Editing an antibody Fv against a DUF1902 domain protein

A methionine stands out at this site, a greasy side chain on a strand right next to an aspartate. The target is a DUF1902 domain-containing protein from Actinophytocola sp., and the sequence may be just one domain of it. All structures and effects on binding here are presumably sensible guesses from a structure prediction model, and none has been measured.

Target: MNVTVTRDDGLWVAVAEGLPEGVVGAMDYEHFSDLHAEFPDFLADLLDRDPGPIEWRYEIKSWRPSGNAIGRTP

Starting design: VH: QVQLQQSGAELMKPGASVKISCKATGYTFTDHYIAWVKQRPGHGLEWIGEIDPEDGDTNYNEKFKGKATFTADTSSNTAYMQLSSLTSEDSAVYYCARGLGSTTRLAYWGQGTTLTVSS VL: DIQMTQTTSSLSASLGDRVTISCRASQDIRKNLNWYQQKPDGTVKLLIYYTSRLQSGVPSRFSGSGSGTDYSLTISNLEQEDIATYFCQQTYKYPFTFGGGTKLEIK

A model of the two together, with the target as the first chain:
Amino acid sequence: MNVTVTRDDGLWVAVAEGLPEGVVGAMDYEHFSDLHAEFPDFLADLLDRDPGPIEWRYEIKSWRPSGNAIGRTP
Amino acid sequence: QVQLQQSGAELMKPGASVKISCKATGYTFTDHYIAWVKQRPGHGLEWIGEIDPEDGDTNYNEKFKGKATFTADTSSNTAYMQLSSLTSEDSAVYYCARGLGSTTRLAYWGQGTTLTVSS
Amino acid sequence: DIQMTQTTSSLSASLGDRVTISCRASQDIRKNLNWYQQKPDGTVKLLIYYTSRLQSGVPSRFSGSGSGTDYSLTISNLEQEDIATYFCQQTYKYPFTFGGGTKLEIK
């Protein structure tokens, strides 16, 4: 499962892709360590199952073009 | 200091179109989604949809498809909502609000724009 | 669409009281629930997101709880400035629907 992490308004923001239609998986955290410790549990609760392996992507928030500008390997 | 400043009240006739503006200051306009919310007396709040100002991508509540059209002008840091084919049901206060990564957390709201549609 | 119900449309309380406002979803929203305050002048402010997370700058006398379909906002030590209408909103699935609101009055 792909998760994009950005720094925004003094918060760490995580946004998951590949969720069921209409389901939104976004959360923010004051500390980066909280994001990594808690976001997988948030996704598991959201999905009512193990989200499986997470592929973390990190963006510079002050440069937030459309998703294709992040540069991802397939 | 994040601020969303909306255009002033509108008085319109049925069948017309109107364009409500939402000017953003205090942050990088293209970094955050803008949501639009409708409030009629006695009907609470309704989420109309959202726009990503970076690429103009939109997501509309199905109830408002064909009624509302969102645009964003990055040269003026202004989001717009156009309402077409106005009826009395469109009389409401309309808010813009800023999301964070998405519109699941609307931390900043405009002051609201009152639209009155009457014969 | 997920329906959000606030069965209490109006609530009266005294200064210093502890009040609880309820919100029910038509299906499990996995704690994806926000609370907003709308003052009489129309000003809207986010109070709580993801059931219990306090928005920056919001007084700690506001708190949220719940799971599944049942959620609540609690205001302790009620103050005059808390006169407002309170709305819940689910953010689990599009469209992000709101409850009908609960108007809080000070007697």

Binder residues carry a VH or VL label and are numbered sequentially along each chain, without an antibody numbering scheme. Unlabelled residues belong to the target.

That methionine is Met27. The site mixes hydrophobic residues on strands (Leu11, Val13, Val15, Ala26), a loop (Val23, Val24) and helical turns (Phe42, Leu46) with many acids, including Asp8, Asp9, Asp28, Glu38, Asp45 and Asp48. Each candidate is made from the best design so far and compared with it.

1. VH S102D changes a CDR-H3 serine that only grazes Val24 and Ala26. Predicted binding is weaker, and the edit is dropped. The model cannot place this complex with confidence, so there are no new contacts to read. A carboxylate is plausibly unwelcome beside small hydrophobic residues on an already acidic surface.

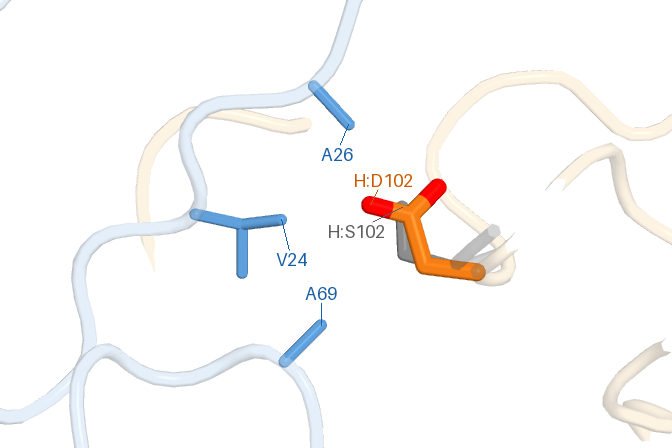
VH S102D near Val24, Ala26 and Ala69, with the old side chain in gray, the new one in orange and target residues in blue. These views use one predicted model apiece and draw its polar contacts as dashes; the description keeps to bonds found in a majority of the models.

2. VL Y50E replaces a CDR-L2 tyrosine that lies against Met27 and Phe42. The result is weaker predicted binding, so the tyrosine stays. Again no reliable binding geometry emerges. An aromatic ring suits methionine and phenylalanine neighbours, whereas glutamate probably covers them poorly and brings its charge close to Asp45.

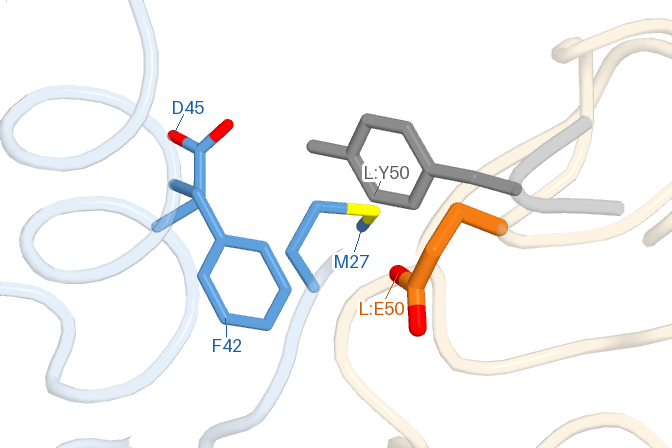
VL Y50E with Met27, Phe42 and Asp45.

3. VH D55A trims a CDR-H2 aspartate that rests on Ser66. Predicted binding is essentially unchanged, and the edit is not kept. The alanine makes no lasting contact with the target, which suggests that touching Ser66 contributes little.

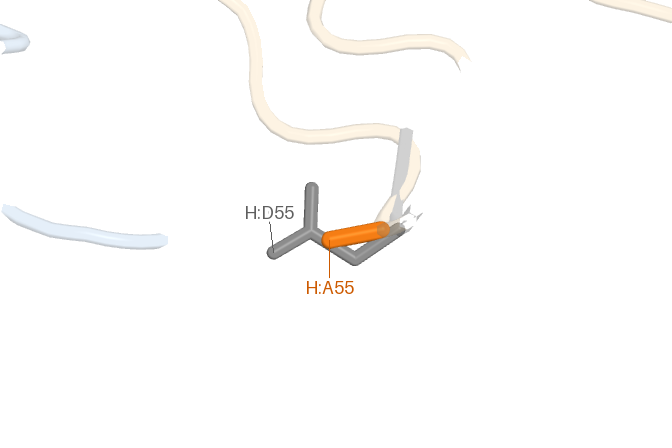
VH D55A, with the old binder laid onto the new pose and no target residue near enough to draw.

4. VH I34L swaps a CDR-H1 isoleucine, which has no consistent target contact, for its isomer. Predicted binding comes out stronger, making this the best design so far. The leucine does not engage the target either, and VH Leu100 loses its packing against Asp28. The contacts don't explain the gain. This position usually faces into the antibody domain, so an indirect effect on the loops is possible.

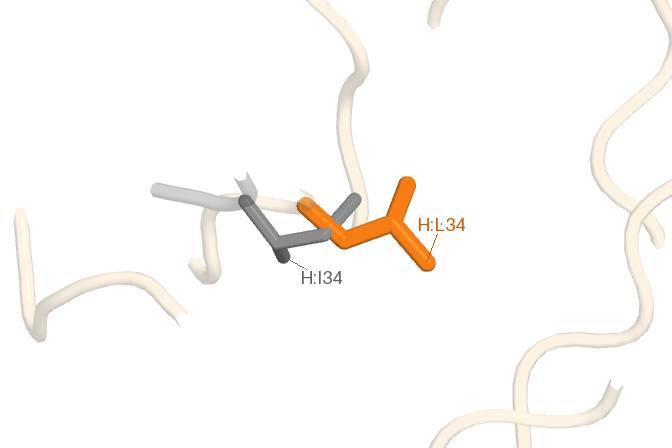
VH I34L, with no target residue close enough to show.

5. VL R30K alters a CDR-L1 arginine that leans on Leu46 and Asp48 and forms a salt bridge with the latter. Binding is predicted to be stronger, and VL R30K is carried forward alongside VH I34L. The lysine keeps the salt bridge and packs against Asp45 and Leu46. The binder also shifts on the target, bringing VH Tyr33 against Arg72. Both side chains are positive, so the benefit may come from the slimmer lysine's fit or from the altered pose.

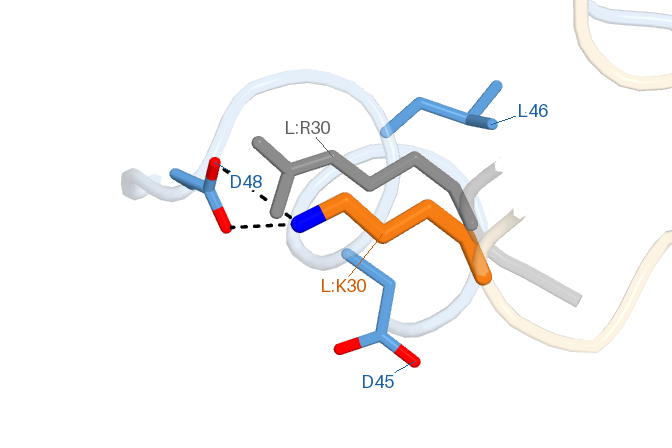
VL R30K beside Asp45, Leu46 and Asp48.

6. VL K30F + VL F96I changes that lysine, with its Asp45 and Leu46 contacts and Asp48 salt bridge, and a CDR-L3 phenylalanine that sits on Val24. Predicted binding is much weaker, and neither edit survives. In a shifted pose, VL Phe30 touches only Asp45 and VL Ile96 hardly reaches Val24. Losing the charge pair and loosening the hydrophobic contact could each hurt, but this candidate cannot separate them.

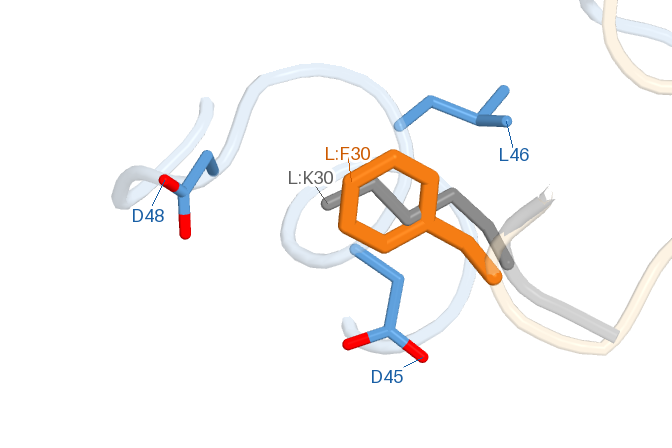
VL K30F with Asp45, Leu46 and Asp48.

7. VH G101D adds a side chain to a CDR-H3 glycine whose backbone hydrogen-bonds to Asp9. This gives far weaker predicted binding, so the glycine remains. The aspartate hydrogen-bonds to Thr6 and contacts Val15, but lies close to the like charge of Asp8. As the pose moves, VH Leu100 and VL Tyr49 pick up contacts with Asp28, while VH Tyr33 leaves Arg72. These new contacts apparently cannot make up for the lost backbone bond and an awkwardly placed acid.

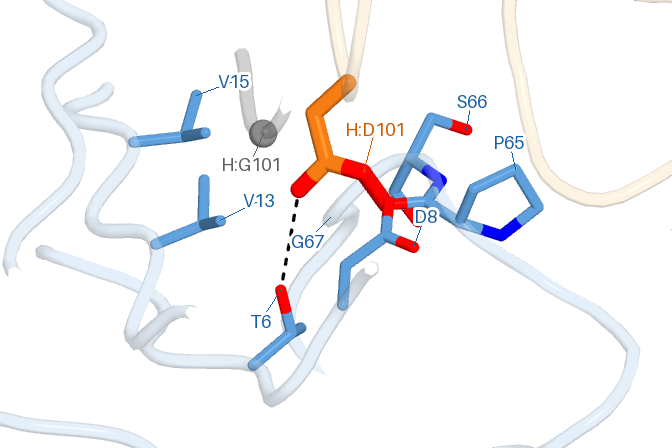
VH G101D, with the old binder laid onto the new pose, among target residues including Thr6, Asp8, Val13 and Val15.

8. VH E50D + VH G101D shortens a CDR-H2 glutamate with no stable target contact and again replaces the glycine bonded to Asp9. Predicted binding is far weaker, and both are discarded. VH Asp50 stays off the target, while VH Asp101 lies on Val13 and Val15. The binder moves, losing the VL Tyr92 backbone bond to Val24, the VL Lys93 contact with Gly22 and the VH Tyr33 contact with Arg72. VH G101D is the likely cause, since it has a large effect alone. No close approach to Asp8 appears here, so charge against valines or lost glycine flexibility may matter more than that repulsion.

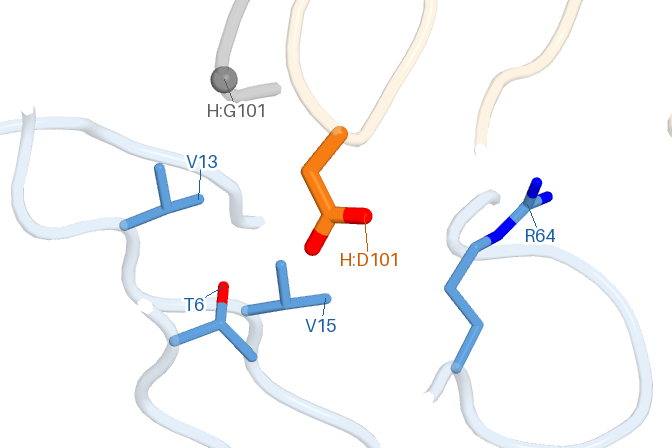
VH G101D with Thr6, Val13, Val15 and Arg64.

9. VL K93R exchanges a CDR-L3 lysine that lies along Gly22 and Val23. There is no real change in predicted binding, and the lysine stays. Arginine preserves both contacts and adds a hydrogen bond to the Glu21 backbone. That bond may simply replace one to water, leaving little net benefit.

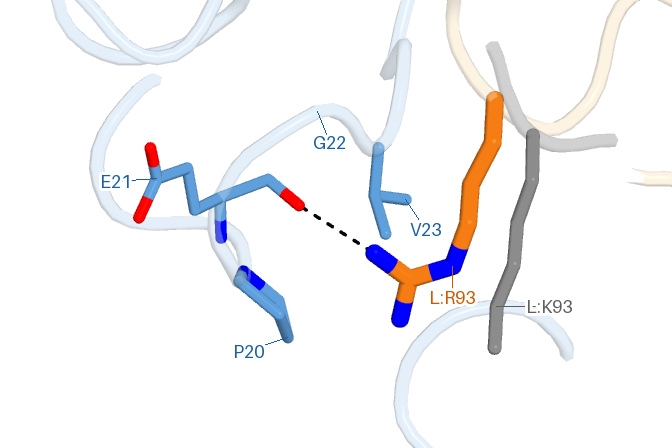
VL K93R next to Pro20, Glu21, Gly22 and Val23.

10. VH Y33G removes the CDR-H1 ring that rests against Arg72. Predicted binding weakens, so the edit is set aside. The glycine makes no persistent contact and the pose shifts. The lost packing could be responsible, but so could a floppier loop with less support for its neighbours.

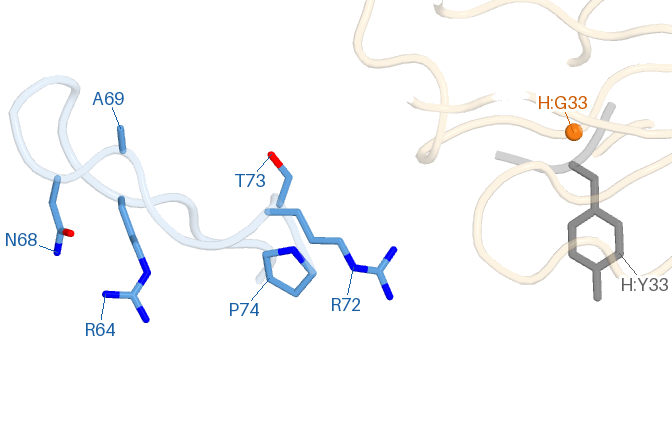
VH Y33G with target residues including Arg64, Arg72 and Pro74.

11. VL Y50S returns to the tyrosine covering Met27 and Phe42. The model predicts much weaker binding, and the tyrosine is retained. Serine still touches Met27 but no longer reaches Phe42. With both a charged and a small neutral replacement faring worse, the ring's broad hydrophobic surface is probably what counts.

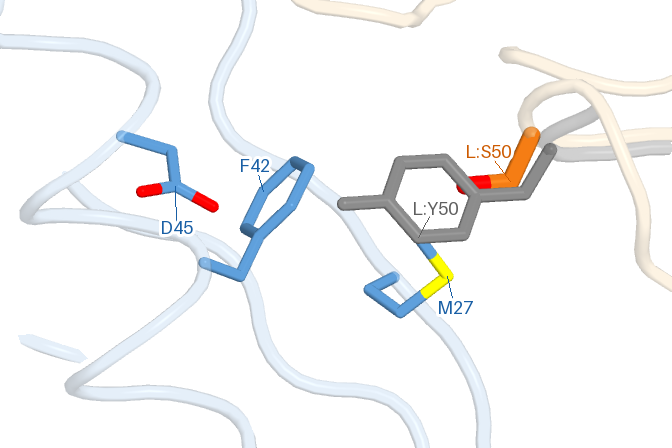
VL Y50S with Met27, Phe42 and Asp45.

12. VH D57L + VH T103I puts hydrophobic side chains at a CDR-H2 and a CDR-H3 position, neither of which regularly touches the target. Predicted binding stays about level, and the pair is not adopted. The pose shifts and VH Leu57 meets Arg72 and Pro74, while VH Ile103 still finds no steady partner. Extra packing on the target's C-terminal end seems to offer little, though the two edits could be offsetting each other.

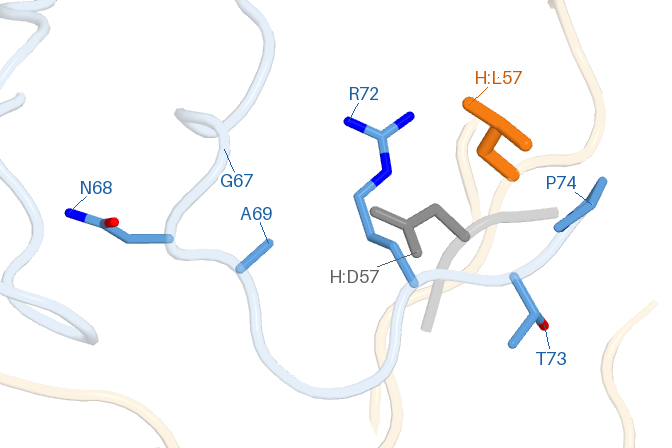
VH D57L near target residues including Arg72, Thr73 and Pro74.

13. VH R105Y replaces the CDR-H3 arginine that forms a salt bridge with Asp28. Predicted binding is far weaker, so arginine stays. The tyrosine packs against Met27 and Asp28 and hydrogen-bonds to the Ala26 backbone. The VH Gly101 backbone also gains a bond to Asp28, while VH Leu100 loses touch with Asp9. Neutral contacts appear to be a poor substitute for a positive partner to Asp28.

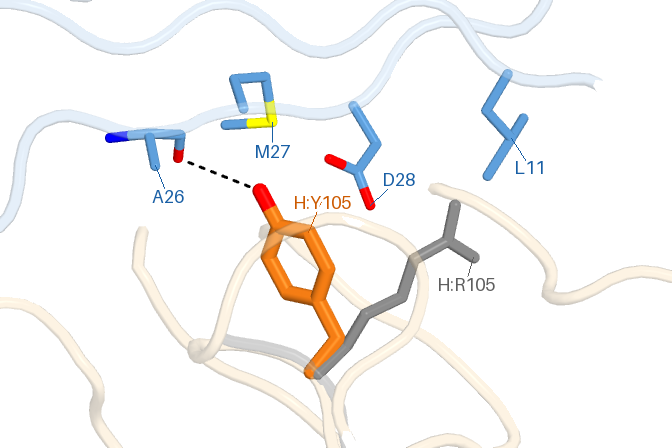
VH R105Y with Leu11, Ala26, Met27 and Asp28.

14. VL F96Y adds a hydroxyl to the CDR-L3 ring sitting on Val24. Much weaker predicted binding follows, and the edit is dropped. The tyrosine still packs on Val24, and VH Tyr33 loses Arg72, which hardly explains so large an effect. Perhaps the hydroxyl is crowded or buried without a partner, as this position typically lies where VH and VL meet.

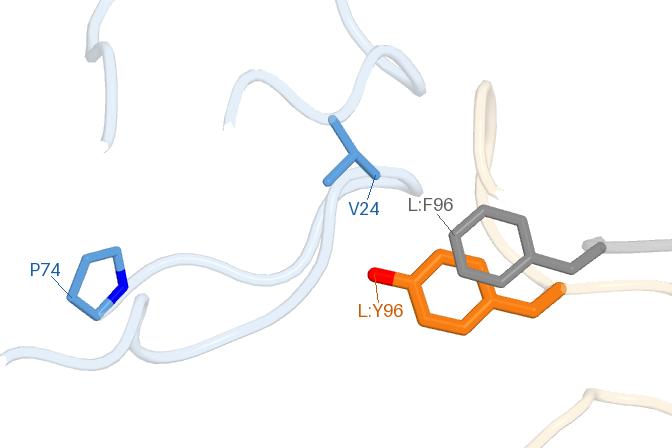
VL F96Y with Val24 and Pro74.

15. VH L100I + VH S102K changes two CDR-H3 residues. The leucine packs against Asp9 and Leu11, and the serine by now touches Ala26 and hydrogen-bonds to Asp28, including through the backbone. Predicted binding is stronger, and both edits are kept. VH Ile100 holds the same partners, while VH Lys102 only brushes Val13, Val15 and Ala26. In the shifted pose, VH Thr103 settles on Val13 and Ala26. Meanwhile VH His32 loses its hydrogen bond to Asp8, VH Asp31 comes near that same acid, and VH Tyr33 leaves Arg72. A reseated loop or added positive charge may help, but neither edit can be credited alone.

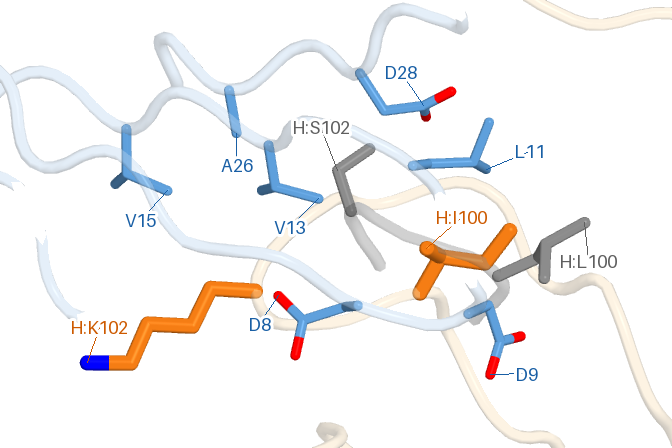
VH L100I + VH S102K with Asp8, Asp9, Leu11, Val13, Val15, Ala26 and Asp28.

The best design overall is candidate 15, carrying VH I34L + VH L100I + VH S102K + VL R30K. Its predicted binding is far stronger than that of the starting design, and its interface is modelled with confidence.

Final design: VH: QVQLQQSGAELMKPGASVKISCKATGYTFTDHYLAWVKQRPGHGLEWIGEIDPEDGDTNYNEKFKGKATFTADTSSNTAYMQLSSLTSEDSAVYYCARGIGKTTRLAYWGQGTTLTVSS VL: DIQMTQTTSSLSASLGDRVTISCRASQDIKKNLNWYQQKPDGTVKLLIYYTSRLQSGVPSRFSGSGSGTDYSLTISNLEQEDIATYFCQQTYKYPFTFGGGTKLEIK

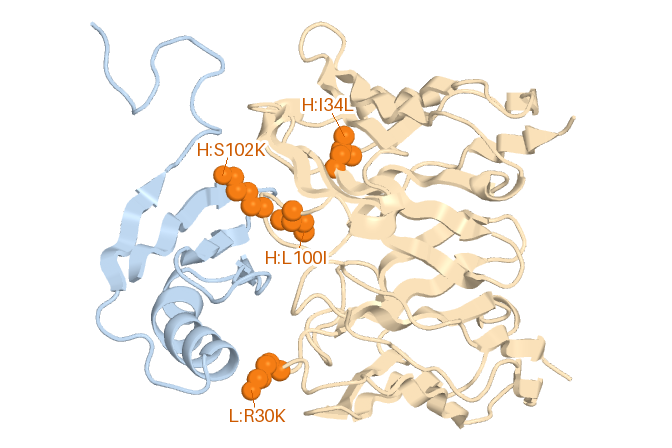
The final complex, with the target in pale blue, the binder in pale orange and side chains that differ from the start as orange spheres.

For this target, the predictions favor positive side chains paired with its acids. The clearest case is VH Arg105 at Asp28, followed by VL position 30 at Asp48, where lysine does better than arginine. VH Arg98 at Asp9 and VL Arg53 at Glu38 follow the pattern, though neither is edited here.

They also favor aromatic cover for the hydrophobic patches, with VL Tyr50 across Met27 and Phe42, and phenylalanine rather than tyrosine at VL position 96 on Val24. In the final model, VL Tyr92 and VL Tyr94 add backbone hydrogen bonds to Val24 and Gly22, while VH Ile100 and VH Thr103 cover the strand residues Leu11, Val13 and Ala26. Away from direct contact, leucine is preferred to isoleucine at VH position 34.

The changes to avoid, by these predictions, are acids at VH positions 101 and 102 or VL position 50, stripping the rings from VL Tyr50 or VH Tyr33, and trading the Asp28 salt bridge for neutral contacts. Extra contacts at the rim, with Glu21 or the C-terminal end, bring no clear predicted gain.